# Changes to an antibody Fv against the toxin RelE

A lone tryptophan in a loop was the most distinctive residue of this site on RelE, an addiction module toxin from the Parcubacteria group. The site also held two phenylalanines, a histidine and several glutamates.

Target sequence: MTLWHIEFSEEAENDVESLDKAIRKRVFNTLERLETHFDDMVPMPLGGLWKGFFKLRVGDWRIIHKVRTIENVLMIHYIDRGDKIYKRKK

Starting Fv: VH: QVKLVESGGGVVQPGRSLRLSCEASGFTQPPYDMHWVRQAPGKGLEWVAVIKPDGNRKYYADSVKGRFTISRDNSKNTVFMQMDSLRAEDTAVYYCHRNRFRGGQLFDYWGQGTLVTVSS VL: DIQMTQSPSTLSASVGDRVTITCRASQSILLQLAWYQQKAGKAPKLLIYKASILYSGVPSRFSGSGSETDFTLTISSLQPDDVATYYCQQKDLRFYTFGQGTKVEIK

Folding the sequences together gives this model.
């Protein structure tokens, strides 16, 4: 089993800090599952201008992440509502 | 081998300043998060500050916020802590600390510490 | 702002005893709990990271468990070399708070 580590971009740090307590808890639980079960999860890749990125769904929210395979790092880029996330800068 | 060496500790009066340095040797690794952790005599560990590899994101414990400033010079693999308005309760051994998860493994390093004594 | 509370503050046990130390976070944390051992006059040493993963070179009598807010460090059979102070540390997004420590002694 390969060990993975979650890191946050500056934008994702700001996104997490702006979440209310209930959504933050759900996001962290989802990220814990991603970190511990990454090798077993079905990826949800994004296309177009977001090629190379993946998404996770948490209710109305989305977590955009990228995989740094050499480092075994899951970089969390954005956490935002589904109707807003693709308007963010890549 | 990676080695962390702190310097700049000493004895100072309350209200004065000191600048601590932490130099990483074994220059085979990219910049990592670097932390300062302190331990007052006979007391527990207290996390003080972190600086991210880019040198811009910095976070501090409430006990030192506004008085201490962490910075880094990545070309010298050195992290600094400017300690202003020192108080008696800042008396401690100051460790620099680094860990990084890479290639499925964690690398955890501590310096030997530098003593700061703040007394009249 | 997350506070970490360790229990007990001091623990005395005999060689061979099973020792359990607990750490409670004031709010749920993302799998970023570490356990450190510190002997007098020395820098801390990492024992466990991500709540349950044994750091390289650490004896297998050490183990960690727990999630969210409640975490446990266990020494399955206490040895004289284990006399030390033990700290949990949470590594949240921006803050890296230690517990107050647990001093382990042999009777």
């Amino acid at each position: 089993m390969t060990l993975w580590h979650i890191e946050f971009s500056e934008e994702a740090e700001n996104d997490v800090e702006s979440l209310d307590k209930a959504i933050r808890k759900r996001v962290f639980n989802t990220l814990e599952r991603l970190e511990t079960h990454f090798d077993d999860m079905v990826p949800m890749p994004l296309g177009g201008l977001w090629k190379g990125f993946f998404k996770l769904r948490v209710g109305d929210w989305r977590i955009i992440h990228k995989v740094r395979t050499i480092e075994n790092v899951l970089m969390i880029h954005y956490i935002d509502r589904g109707d807003k996330i693709y308007k963010r800068k890549k | 081998q990676v080695k962390l060496v702190e310097s700049g500790g000493g004895v100072v009066q309350p209200g004065r300043s000191l600048r601590l340095s932490c130099e990483a040797s074994g220059f085979t690794q990219p910049p990592y998060d670097m932390h300062w952790v302190r331990q007052a005599p006979g007391k527990g560990l207290e996390w003080v500050a972190v600086i991210k590899p880019d040198g811009n994101r910095k976070y501090y414990a409430d006990s030192v916020k506004g008085r201490f400033t962490i910075s880094r010079d990545n070309s010298k693999n050195t992290v600094f802590m400017q300690m202003d308005s020192l108080r008696a309760e800042d008396t401690a051994v100051y460790y620099c600390h680094r860990n990084r998860f890479r290639g499925g493994q964690l690398f955890d390093y501590w310096g030997q510490g530098t003593l700061v004594t703040v007394s009249s | 702002d997350i506070q970490m509370t360790q229990s007990p503050s001091t623990l005395s046990a005999s060689v061979g005893d099973r020792v359990t130390i607990t750490c409670r976070a004031s709010q749920s944390i993302l799998l970023q709990l570490a356990w450190y051992q510190q002997k007098a006059g020395k820098a801390p040493k990492l024992l466990i990271y991500k709540a349950s993963i044994l750091y390289s070179g650490v004896p297998s009598r050490f183990s960690g468990s727990g999630s969210e807010t409640d975490f446990t460090l266990t020494i399955s059979s206490l040895q004289p070399d284990d006399v030390a102070t033990y700290y949990c540390q949470q590594k949240d997004l921006r803050f890296y708070t230690f517990g107050q420590g647990t001093k382990v002694e042999i009777k």

Every structure and effect on binding described here was computed, and none was measured. Numbering runs sequentially along each chain. Each variant was made from the incumbent, the best design so far, and compared with it.

## Aspartate in place of heavy-chain Tyr59

With aspartate in place of heavy-chain Tyr59, predicted binding was essentially unaltered. This CDR-H2 position traded a hydrogen bond to target Glu13 for a like charge beside it, suggesting that the bond contributed little. The incumbent stayed.

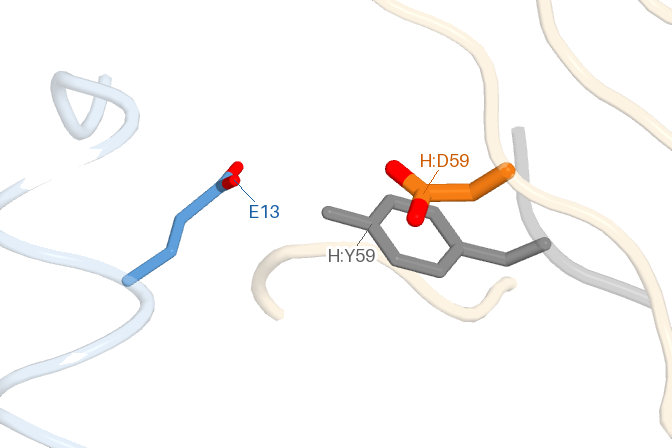
Aspartate (orange) in place of heavy-chain Tyr59 (gray), with target Glu13 (blue). Throughout, dashed lines are the polar contacts of just the one model drawn; the description keeps to bonds found in a majority of the models.

## Isoleucine in place of heavy-chain Arg57, alanine in place of light-chain Arg94

What these changes produced was far weaker predicted binding. Heavy-chain Arg57 had bonded to the backbone of target Phe8 and formed a salt bridge with Glu13, while light-chain Arg94 had paired with target Glu13 and Glu17. The variant could not be placed reliably and was dropped. Removing two positive charges opposite an acidic helix was the likely cause.

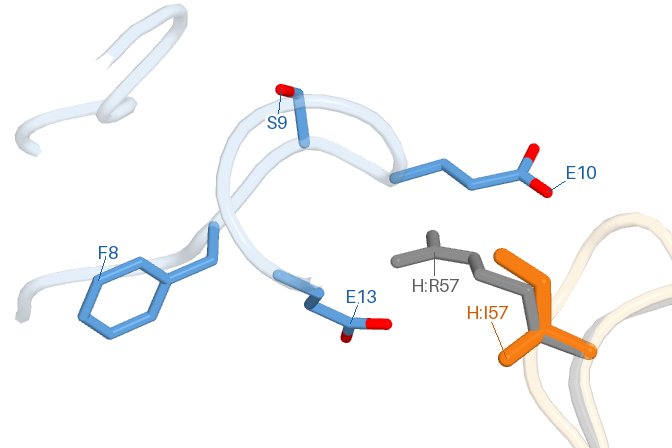
Isoleucine in place of heavy-chain Arg57, laid onto the earlier pose, with target Phe8, Glu10 and Glu13.

## Leucine in place of light-chain Asp92

Leucine in place of light-chain Asp92, in CDR-L3, strengthened modelled binding. A salt bridge with target Arg24 gave way to packing against Phe8 and Phe28. Covering these rings apparently outweighed the lost polar contacts, which included those from heavy-chain Arg57 and Tyr59 to target Glu13. This variant became the incumbent.

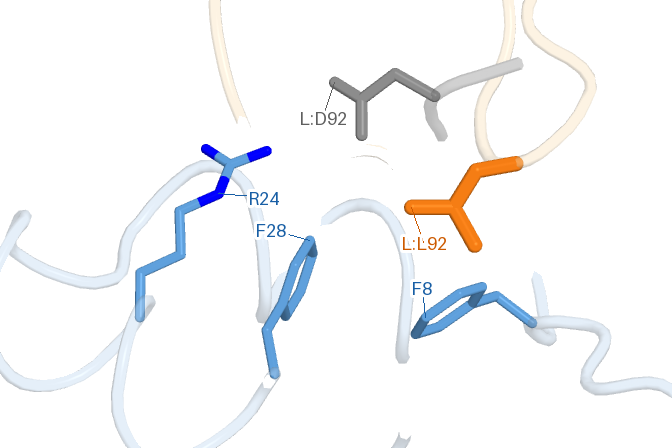
Leucine in place of light-chain Asp92, with target Phe8, Arg24 and Phe28.

## Leucine and tyrosine in place of light-chain Gln32 and Lys50

Following these changes, predicted binding was greatly reduced. The leucine gave up glutamine's hydrogen bonds to target His5 and the Ile6 backbone. The tyrosine lay against target Leu3, Trp4 and His5 but lacked lysine's salt bridge with Glu35. The added packing seemingly could not replace those polar contacts, and neither change was kept.

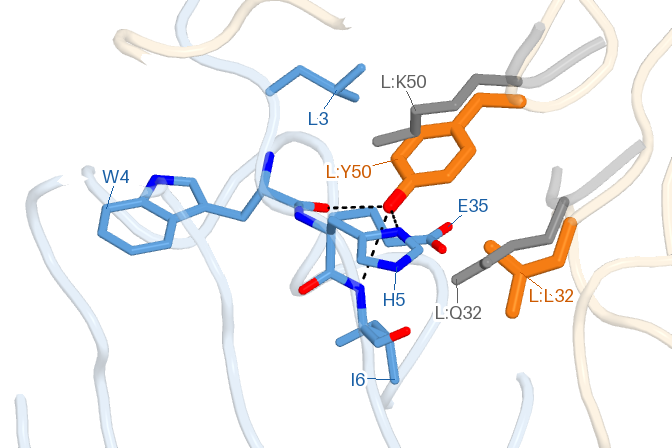
Leucine and tyrosine in place of light-chain Gln32 and Lys50, with target Trp4, His5, Ile6 and Glu35.

## Tyrosine and lysine in place of light-chain Leu92 and Leu93

This pair produced far weaker computed binding. Between them, the leucines had covered target Phe8, Phe28 and Glu13. No dependable arrangement of the complex emerged, so it could only be inferred that a bulky ring, a charge or both disturbed this largely nonpolar contact. The incumbent stood.

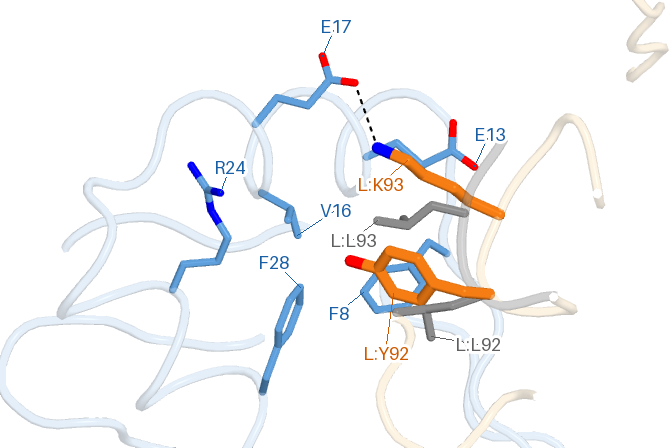
Tyrosine and lysine in place of light-chain Leu92 and Leu93, with target Phe8, Glu13 and Phe28.

## Valine in place of light-chain Leu93

Valine in place of light-chain Leu93 weakened predicted binding. Both side chains rested against target Phe8 and Glu13, so the contacts alone did not explain the loss. The shorter valine may have filled the space less well, and leucine was retained.

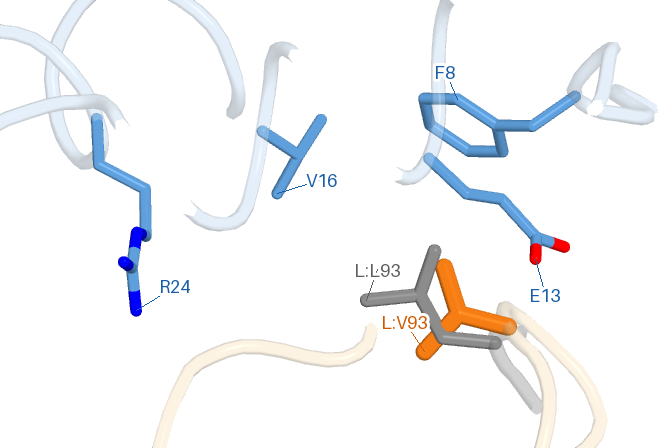
Valine in place of light-chain Leu93, with target Phe8, Glu13 and Val16.

## Isoleucine in place of light-chain Leu92

Following this change, modelled binding was about the same. Isoleucine met target Phe8 but lost leucine's contact with Phe28, suggesting that aliphatic character and size mattered more here than exact branching. The incumbent remained.

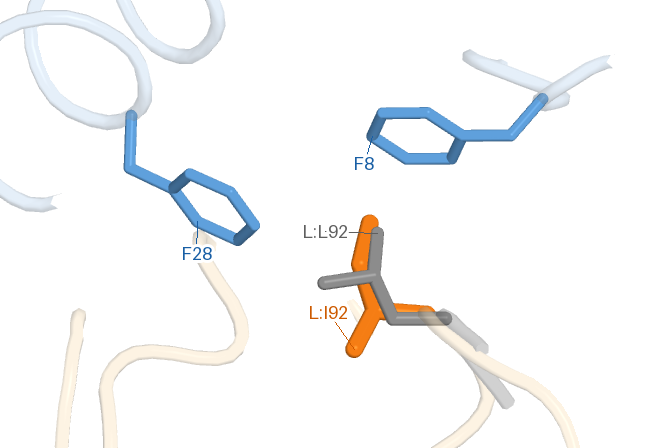
Isoleucine in place of light-chain Leu92, with target Phe8 and Phe28.

## Tryptophan in place of heavy-chain Phe101

What tryptophan produced at this CDR-H3 position was tighter predicted binding. Phenylalanine had lain against target Leu3 and His5. Tryptophan left Leu3 but reached Val73 and added a hydrogen bond to His5, so its larger ring and hydrogen-bond donor probably suited this partly polar surface. The change was carried forward.

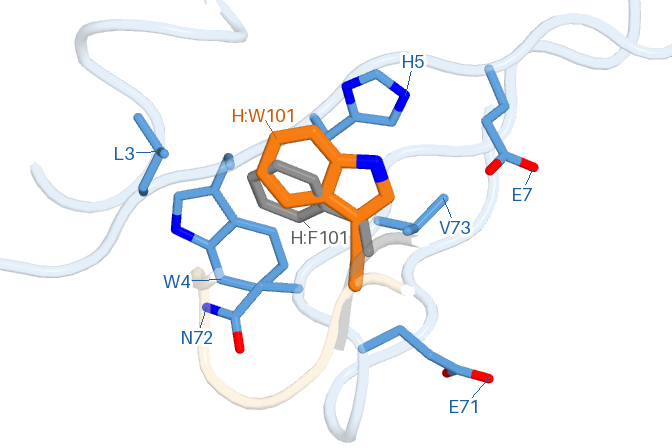
Tryptophan in place of heavy-chain Phe101, with target Leu3, His5 and Val73.

## Tyrosine in place of heavy-chain Leu106, serine in place of light-chain Leu30

Together these changes weakened computed binding. The heavy-chain position had no persistent target contact before or after. In CDR-L1, leucine had leaned on target Phe28, which serine only grazed, and light-chain Leu92 also lost target Phe8. Poorer coverage of the rings was a plausible cause, though neither change was isolated. Both were discarded.

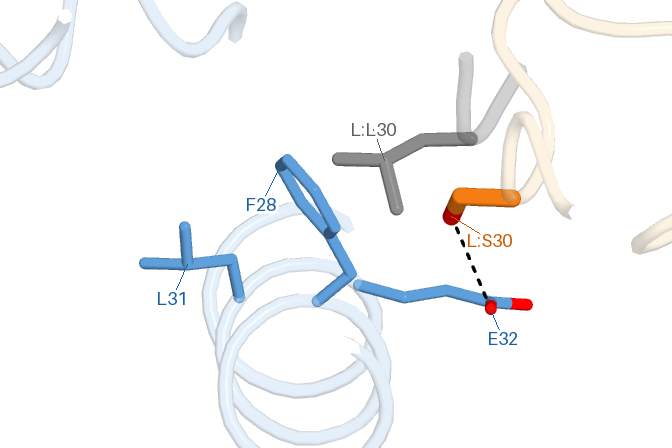
Serine in place of light-chain Leu30, with target Phe28 and Glu32.

## Arginine in place of light-chain Leu30

Following this single change, predicted binding was sharply reduced. Arginine still met target Phe28 and added a salt bridge with Glu32, so its own contacts offered no explanation. Elsewhere, light-chain Gln32 lost target Glu35 and light-chain Ile53 lost target Leu3, hinting at a shifted fit. The incumbent held.

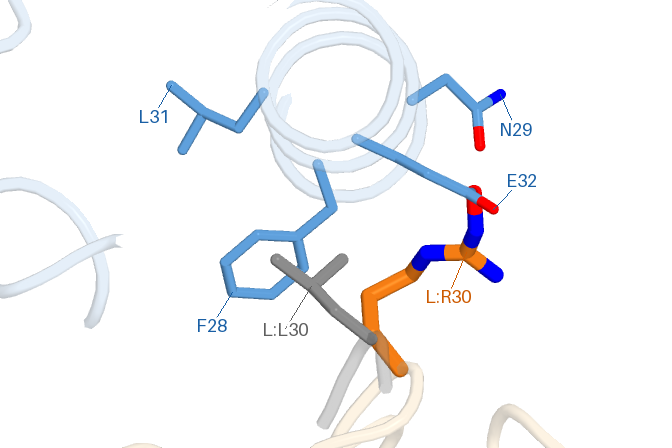
Arginine in place of light-chain Leu30, with target Phe28 and Glu32.

## Tryptophan in place of heavy-chain Leu106, phenylalanine in place of light-chain Leu93

These changes produced tighter modelled binding. The tryptophan reached target His5, where leucine had made no lasting contact, and the phenylalanine kept target Phe8 and Glu13 while adding Val16. Heavy-chain Arg57 also regained its salt bridge with target Glu13. Either larger ring may have helped by filling space, and both entered the incumbent.

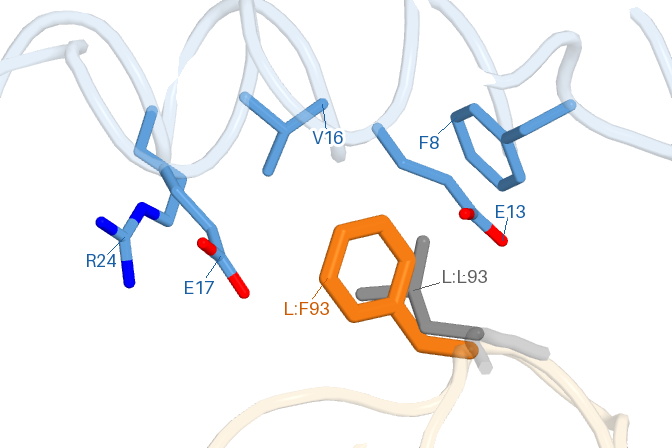
Phenylalanine in place of light-chain Leu93, with target Phe8, Glu13 and Val16.

## Threonine in place of heavy-chain Gly103, alanine in place of light-chain Leu30

This pair greatly weakened predicted binding. Threonine preserved glycine's backbone hydrogen bond with target Glu71, whereas alanine met target Glu32 instead of Phe28. Light-chain hydrogen bonds to target Trp4 and His5 also vanished. Losing the leucine was again the likelier cause, although threonine could not be cleared. Neither change was kept.

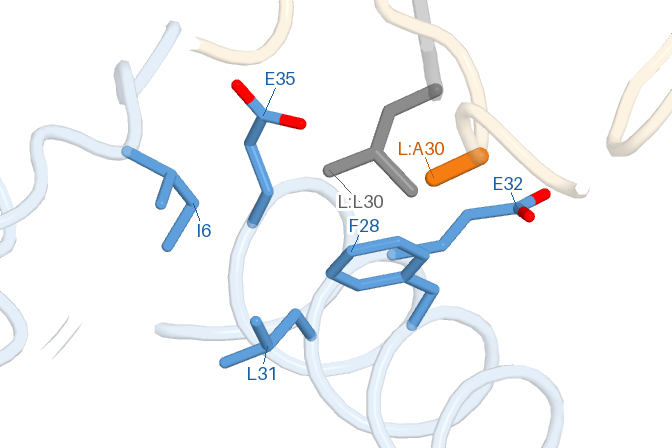
Alanine in place of light-chain Leu30, with target Phe28 and Glu32.

## Serine in place of heavy-chain Arg102, phenylalanine in place of light-chain Leu92

Following these changes, computed binding was reduced. Serine, like arginine, only brushed the target near Glu71, and phenylalanine kept leucine's partners, target Phe8 and Phe28. Light-chain Arg94 lost its hydrogen bond to target Asn14, but the contacts did not reveal which change was responsible. The incumbent stayed.

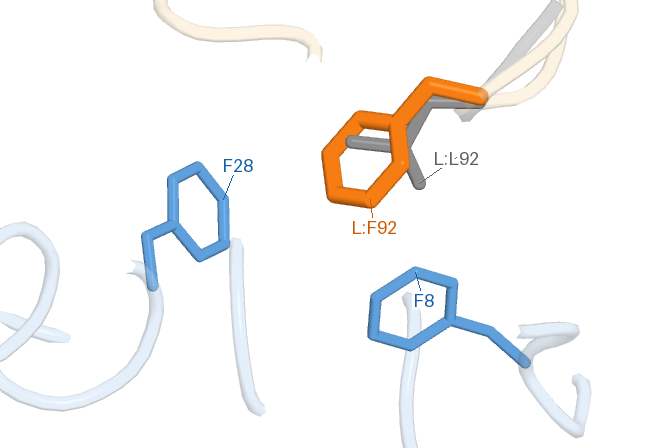
Phenylalanine in place of light-chain Leu92, with target Phe8 and Phe28.

## Phenylalanine alone in place of light-chain Leu92

What phenylalanine produced by itself was weaker predicted binding, so it could account for the preceding loss. It again met target Phe8 and Phe28, while light-chain Gln27 lost a hydrogen bond to target Arg24. A rigid ring perhaps fitted less well here than leucine or isoleucine, and leucine was kept.

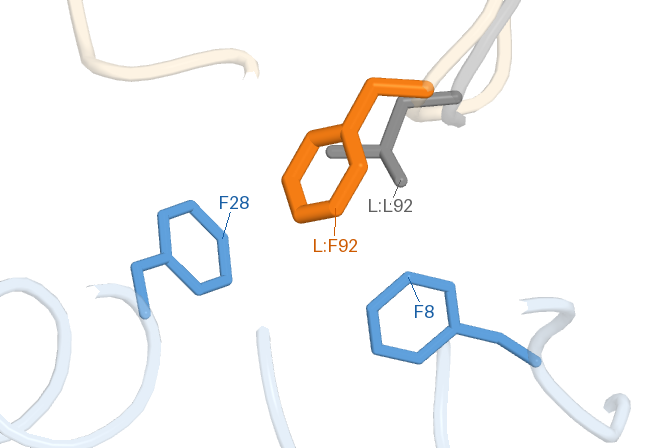
Phenylalanine as a single change in place of light-chain Leu92, with target Phe8 and Phe28.

## Aspartate in place of light-chain Lys91

Aspartate in place of light-chain Lys91 strengthened predicted binding. Neither residue made a consistent target contact, so the effect was presumably indirect, perhaps through loop positioning. Heavy-chain Arg57 gained a salt bridge with target Glu10, and light-chain Gln27 and Ser28 gained contacts with target Arg24, although hydrogen bonds to target Glu13 and Glu35 were lost. The change was carried forward.

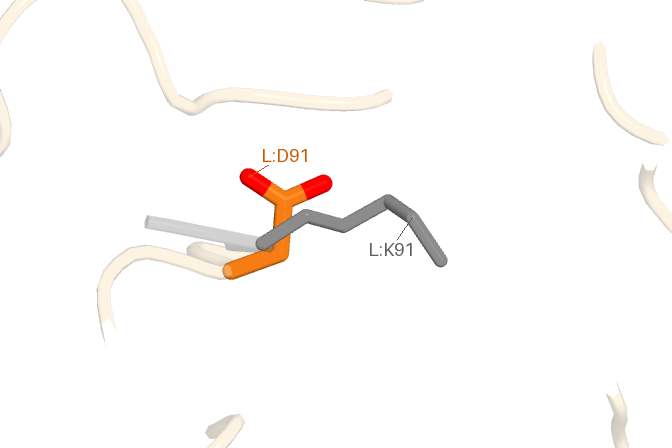
Aspartate in place of light-chain Lys91, with no target residue near enough to be drawn.

## The resulting design

The best design overall carried heavy-chain Trp101 and Trp106 with light-chain Asp91, Leu92 and Phe93. It was predicted to bind far better than the starting Fv, and its interface was modelled with confidence.

Final Fv: VH: QVKLVESGGGVVQPGRSLRLSCEASGFTQPPYDMHWVRQAPGKGLEWVAVIKPDGNRKYYADSVKGRFTISRDNSKNTVFMQMDSLRAEDTAVYYCHRNRWRGGQWFDYWGQGTLVTVSS VL: DIQMTQSPSTLSASVGDRVTITCRASQSILLQLAWYQQKAGKAPKLLIYKASILYSGVPSRFSGSGSETDFTLTISSLQPDDVATYYCQQDLFRFYTFGQGTKVEIK

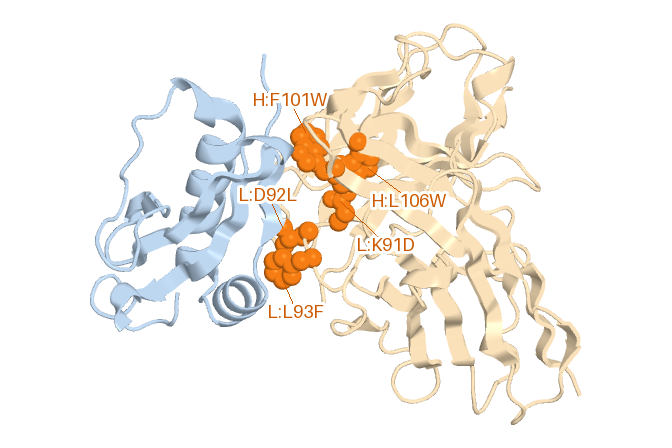
The final complex, with the target pale blue, the binder pale orange and the changed side chains as orange spheres.

## What RelE wanted from a binder

The predictions favored nonpolar cover for target Phe8 and Phe28: leucine at light-chain position 30, leucine or isoleucine at 92, and something larger than valine at 93. Near target His5 they favored tryptophan at heavy-chain position 101. Heavy-chain Trp106 and light-chain Phe93 were supported only as a pair.

Around this core, the favored designs kept heavy-chain Arg57 and light-chain Arg94 opposite the target's acidic helix, with light-chain Gln32 and Lys50 bonding to the target backbone. Away from direct contact, aspartate was preferred to lysine at light-chain position 91.

The predictions argued against removing both arginines, replacing light-chain Gln32 and Lys50 together with less polar residues, or placing an aromatic ring at light-chain position 92. Every variant that gave up light-chain Leu30 also fared worse, even the one that gained a salt bridge there.